A binder for this site has to cover grease and satisfy charge at the same time. The target, the restriction-modification system control element Bcll from Bacillota, presents nonpolar side chains mixed with acidic ones and with backbone groups that can form hydrogen bonds. The starting design, an 82-residue minibinder, meets this surface mainly with its first and third helices. All structures and binding effects here are computed predictions, not laboratory measurements.

Target: MDIIEVFAKNVKKYRNKMGLSQEAFVEKSGLHRTYISALECKKRSIDLDNLQKIADALEIGPYLLFKE

Starting binder: SEKELKKEANNFFDKLEKVGKEIAQNDDEVSPEQMERLKNLAKEAENISKRLEKYSKKKAKIMKEIAEVIKDYIEEAKKASQ

Predicted structure:
Amino acid sequence: MDIIEVFAKNVKKYRNKMGLSQEAFVEKSGLHRTYISALECKKRSIDLDNLQKIADALEIGPYLLFKE
Amino acid sequence: SEKELKKEANNFFDKLEKVGKEIAQNDDEVSPEQMERLKNLAKEAENISKRLEKYSKKKAKIMKEIAEVIKDYIEEAKKASQ
């Protein structure tokens, strides 16, 4: 159960399902480009504020972001 | 305060990340000690969720759903040990 890996894979999966480029996701989420890049490379820890922004931008609940 | 609760949530995520990596390094075999840590984390997430409700329903929902993910993982781990 590597939750960073699960989270990173799901963020990329659901971003792609929405047809969003990484740049469009940065704009939609309001997160910094370097954070999104590091997140998808499994190099950033999770925090509550950023998790909320990601879930809002992807229009899904956090359960799906952490479900294998 | 909401600021203190966000700090508690971020500490919670650090602990969840640590135990999750330890389990993954052991081929997803969950020890009794790790099972107890997961159970305590699920309770912690629920407690943080309840206290967040008066500040942010969205953040409260996030923590509650994370508690449910942990509980589901615990049940899956129990079945694998049978």

## Round 1: S56T

After S56T, does the binder hold the target more or less avidly? Apparently neither: predicted binding is about the same. This binder loop serine only grazes target Q52, and threonine makes no lasting contact, so little seems to be at stake. S56 stays.

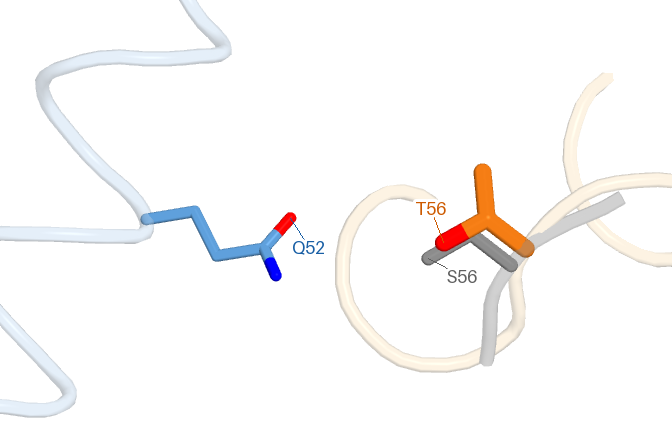
S56T near target Q52, with the old side chain gray, the new one orange and target residues blue. Dashes in these pictures mark polar contacts in a single prediction; only those that persist from model to model count as bonds in the text.

## Round 2: M63S

Is M63S predicted to bind better, worse or the same as the best design so far? Far worse. On the binder's third helix, M63 rests against target L48. Serine loses that contact, and binder K6 and K59 also give up some of theirs. A small polar side chain is probably poor cover for a leucine, and M63 stays.

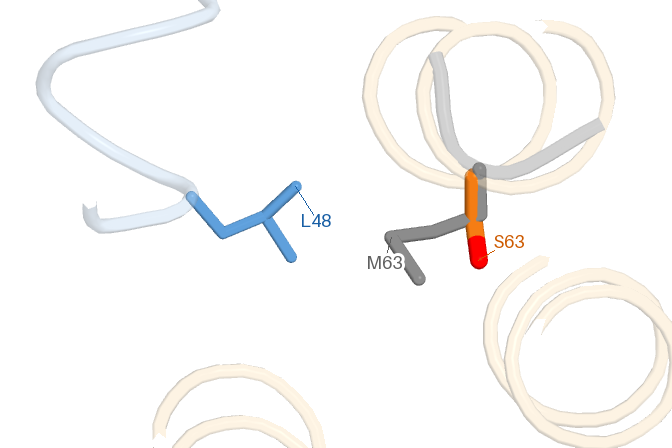
M63S beside target L48.

## Round 3: K58L

Is K58L worse at binding than the best design so far? Yes, the prediction is worse. Both side chains lie against target Q52 from the third helix, but only lysine forms a salt bridge with target D56. Losing that charge pair is the likely cost, so K58 remains.

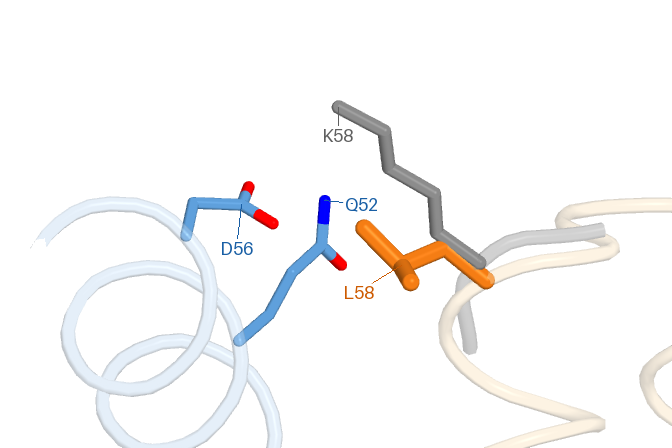
K58L with target Q52 and D56.

## Round 4: E65Y

How would E65Y change the binder's engagement with the target? It is predicted to weaken it greatly. Binder E65, on the third helix, touches target P62 and Y63 and hydrogen-bonds to the Y63 backbone. Tyrosine keeps the packing but loses the bond, suggesting that a bulky ring cannot stand in for a well-placed acceptor. Elsewhere, binder N10 gains a hydrogen bond and K59 loses one. E65 stays.

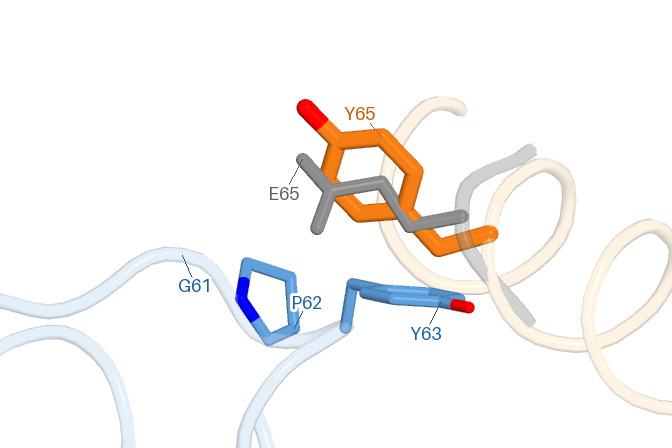
E65Y with target G61, P62 and Y63.

## Round 5: I62Y

How does binding shift, if at all, with I62Y? The prediction shifts upward. Binder I62, on the third helix, touches target L48, L51, Q52 and P62. Tyrosine trades the leucines for A55 and hydrogen-bonds to target D56. Meanwhile binder K58, E65 and I66 settle against target D56, G61 and P62, respectively. The gain may come from this broader adjustment rather than any single bond. I62Y is carried forward.

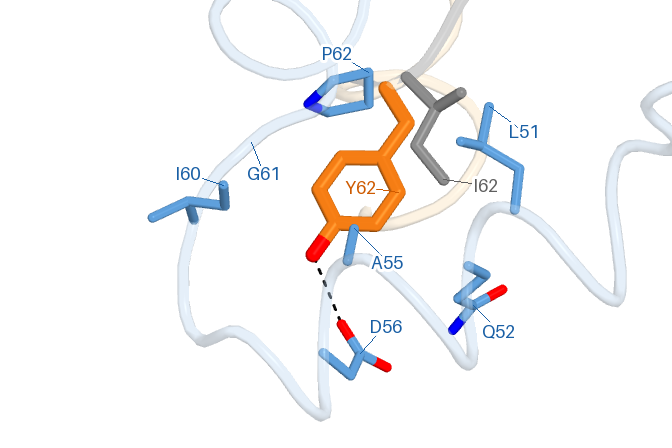
I62Y among target L51, Q52, A55, D56 and P62.

## Round 6: D14R/I66M

After D14R/I66M, is binding more or less avid? More avid, the prediction suggests. Binder position 14, on the first helix, only brushes target S45 before and after. Position 66 keeps its contacts with target P62 and F66. Flexible methionine might fit there more snugly, or arginine might suit the acidic surface, but the contacts explain neither and credit cannot be assigned. Both changes join the best design so far.

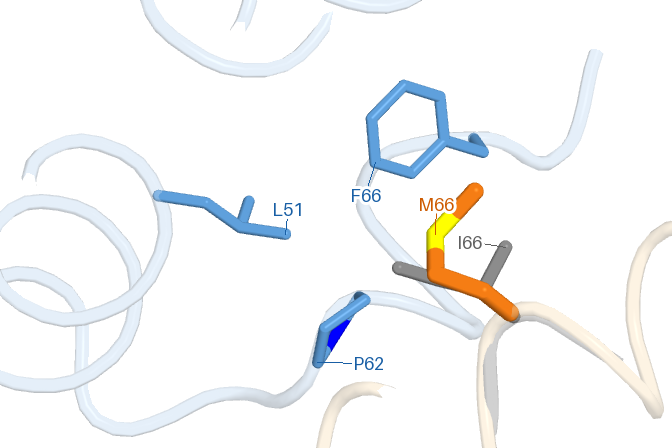
I66M with target L51, P62 and F66.

## Round 7: E29I/Y62V

Does E29I/Y62V come out better, worse or the same? About the same in predicted binding. Binder loop position 29 has no stable target contact either way. Valine at 62 gives up target A55 and the D56 hydrogen bond but reaches L48 and L51, perhaps an even trade. Neither change is kept.

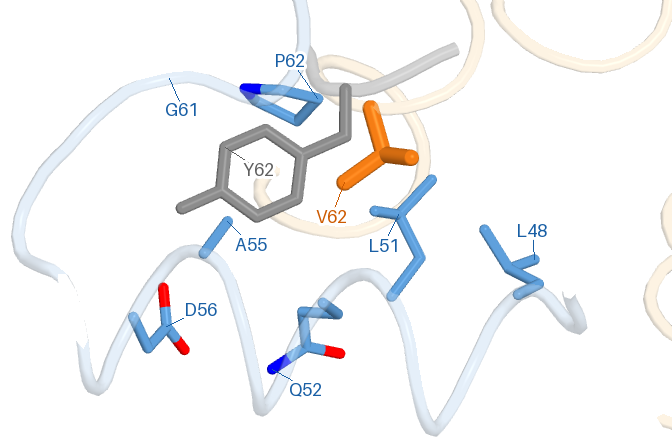
Y62V among target L48, L51, Q52, A55, D56 and P62.

## Round 8: K61R

Is K61R worse at binding than the best design so far? No, they are predicted to be comparable. Although binder position 61 is on the third helix, neither side chain holds on to the target, and the charge is preserved. K61 stays.

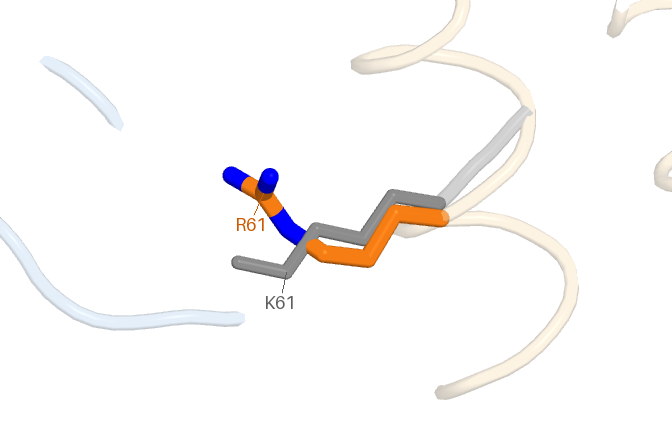
K61R, with no target residue close enough to draw.

## Round 9: E4G

What would E4G do to engagement? It leaves predicted engagement essentially unchanged. Glycine can loosen a helix, but this position near the binder's N-terminus makes no lasting target contact with either residue. E4 is retained.

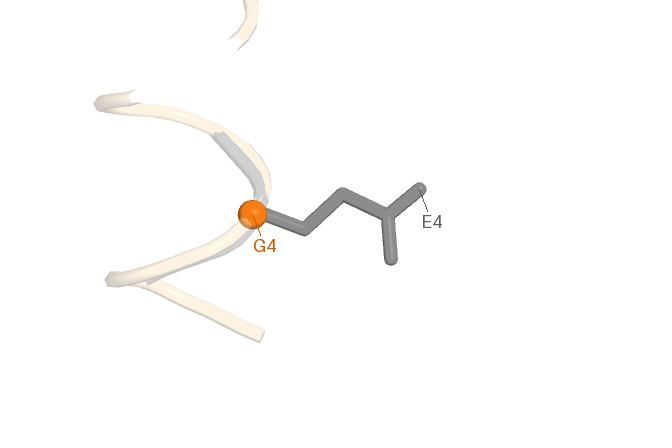
E4G, with no target residue within drawing range.

## Round 10: K6R

Does binding shift with K6R? The prediction hardly moves. From the binder's first helix, arginine loses lysine's packing against target D49 but preserves the salt bridge. Either positive side chain appears to serve, and K6 stays.

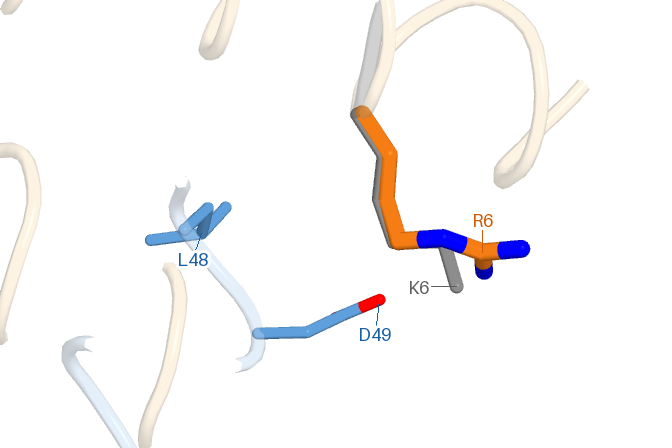
K6R near target L48 and D49.

## Round 11: E65D/E68Q

With E65D/E68Q, does the binder bind more or less avidly? Less avidly, by prediction. The shorter binder D65 still touches target P62 and Y63 but loses G61 and the Y63 backbone bond. Binder Q68 lies against Y63 as glutamate did, while binder D72 stops packing there. This round alone cannot separate the changes, and both are dropped.

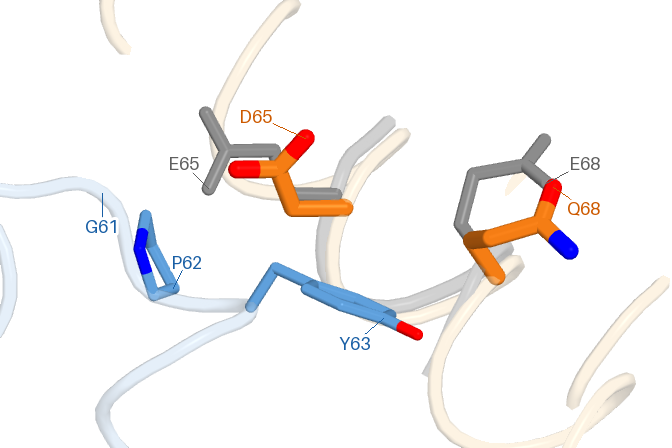
E65D/E68Q with target G61, P62 and Y63.

## Round 12: E65D

Is E65D alone better, worse or the same? Worse, in predicted binding. Contact with target G61 and the bond to the Y63 backbone disappear again, so this change can hurt without E68Q. Aspartate has the same charge but is one methylene shorter, which points to reach as the problem in this setting. E65 stays.

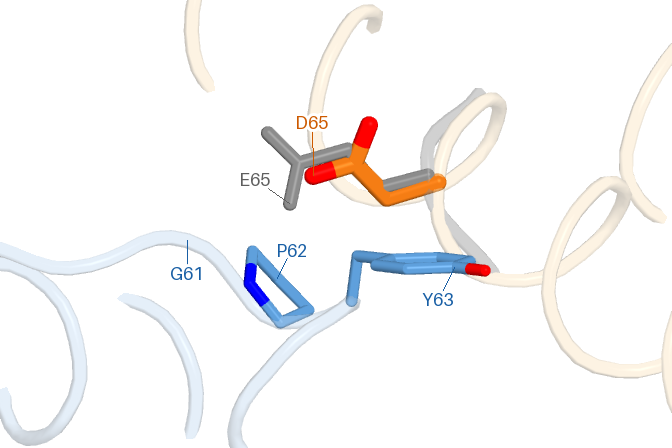
E65D with target G61, P62 and Y63.

## Round 13: E65R

Is E65R worse than the best design so far? Yes, it is predicted to bind far worse. Arginine retains only target P62, and binder E68 also comes away from target Y63. Arginine donates hydrogen bonds, so it is probably a poor partner for a backbone NH that needs an acceptor. Binder R14 gains contacts with target S45 and I46, evidently too little to compensate. The change is discarded.

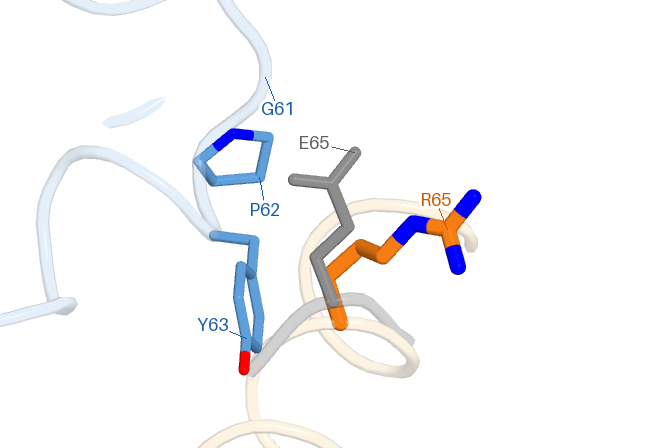
E65R with target G61, P62 and Y63.

## Round 14: K59L

How would K59L alter engagement? Predicted engagement stays about level. Leucine on the third helix keeps lysine's packing against target L48 and Q52 but loses the D49 salt bridge and Q52 hydrogen bond. Binder R14 gains a bond to the target's I46 backbone, and binder A24 meets target D2. These may compensate, or binder K6 may be partner enough for D49. K59 remains.

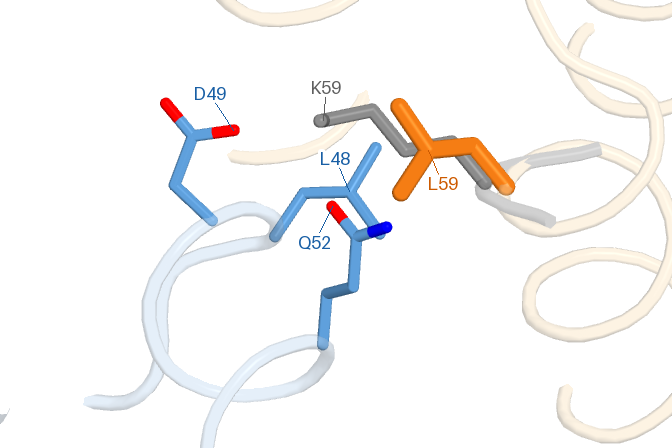
K59L with target L48, D49 and Q52.

## Round 15: Y62V

Which way does binding shift with Y62V alone? Neither way, as modelled. Valine again exchanges target A55 and D56 for L48 and L51, and binder R14 bonds to the target's I46 backbone. Tyrosine's hydrogen bond thus looks dispensable in this design, though Y62 stays.

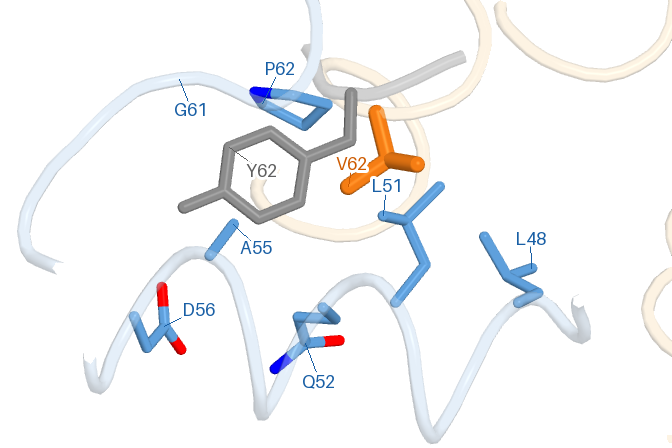
Y62V among target L48, L51, Q52, A55, D56 and P62.

## Round 16: Y62V/E65D

After Y62V/E65D, is binding more or less avid? Apparently neither, the prediction says. Binder V62 sits against the target's leucines as before. D65 misses target G61, but this time it does bond to the Y63 backbone. The smaller neighbor may let the helix sit where aspartate can reach, which would explain why E65D is tolerated here. Neither change is adopted.

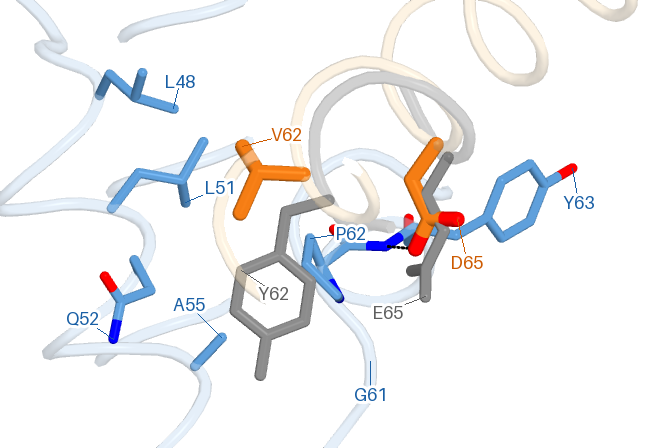
Y62V/E65D with target L48, L51, Q52, P62 and Y63.

## Round 17: E65N/E68K

Is E65N/E68K better, worse or the same for binding? Predicted to be worse. Binder N65 keeps the bond to target Y63's backbone and still touches P62, but stops packing against G61 and Y63. Binder K68 still lies on Y63. The backbone bond alone is evidently no guarantee. Lost packing or the altered charge at either position could be responsible, and both glutamates stay.

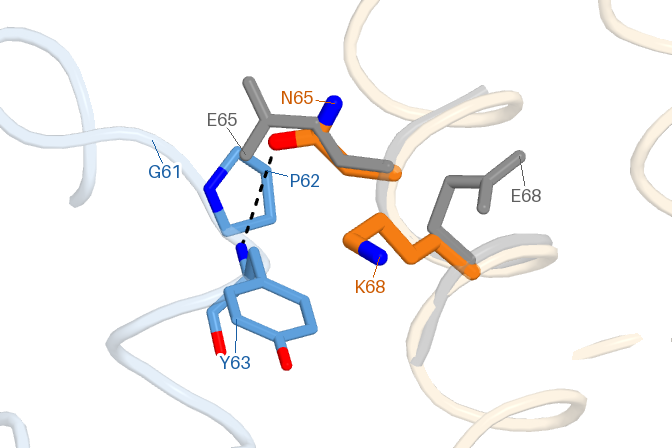
E65N/E68K with target G61, P62 and Y63.

## Round 18: Y62N

Is Y62N worse at binding than the best design so far? No, the predictions are comparable. Asparagine keeps only target P62, losing Q52, A55 and the D56 bond, while binder L52 comes to rest on target L48. The contacts do not readily explain why so much loss costs so little. Y62 is retained.

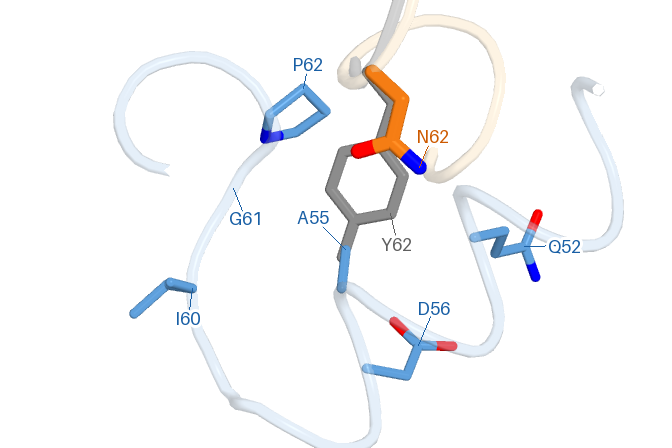
Y62N near target Q52, A55, D56 and P62.

## What this target wants

The best design overall comes from round 6. It carries D14R/I62Y/I66M and is predicted to bind better than the start, with a confidently modelled interface.

Final binder: SEKELKKEANNFFRKLEKVGKEIAQNDDEVSPEQMERLKNLAKEAENISKRLEKYSKKKAKYMKEMAEVIKDYIEEAKKASQ

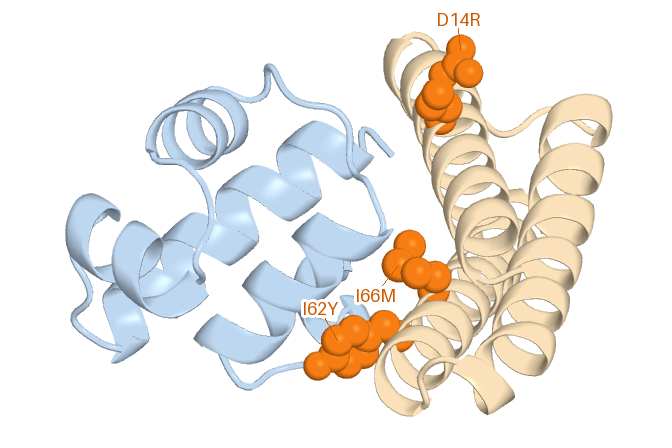
The final complex, with the target pale blue, the binder pale orange and side chains that differ from the start as orange spheres.

The predictions favor nonpolar cover for target L48 from binder M63, a positive side chain at binder 58 facing target D56, and glutamate at binder 65 to pack against target Y63 and bond to its backbone. They disfavor serine at 63, leucine at 58, and especially tyrosine or arginine at 65. Aspartate at 65 holds level only alongside V62.

At binder 62, tyrosine is favored over the original isoleucine, although valine and asparagine match it once R14 and M66 are present. Those two are favored as a pair, with M66 against target P62 and F66. Binder position 6 accepts lysine or arginine, and 59 tolerates leucine. Changes at binder 4, 29, 56 and 61, which make little or no contact, bring no predicted gain.

The rest of the modelled interface is never varied. It includes binder F13 on target I46, L48 and L51, binder V69 on target Y63 and F66, and hydrogen bonds from binder N10, E17, D28 and D72. Together these follow the site's chemistry, with nonpolar side chains over its greasy patches and polar partners for its backbone and hydroxyl groups.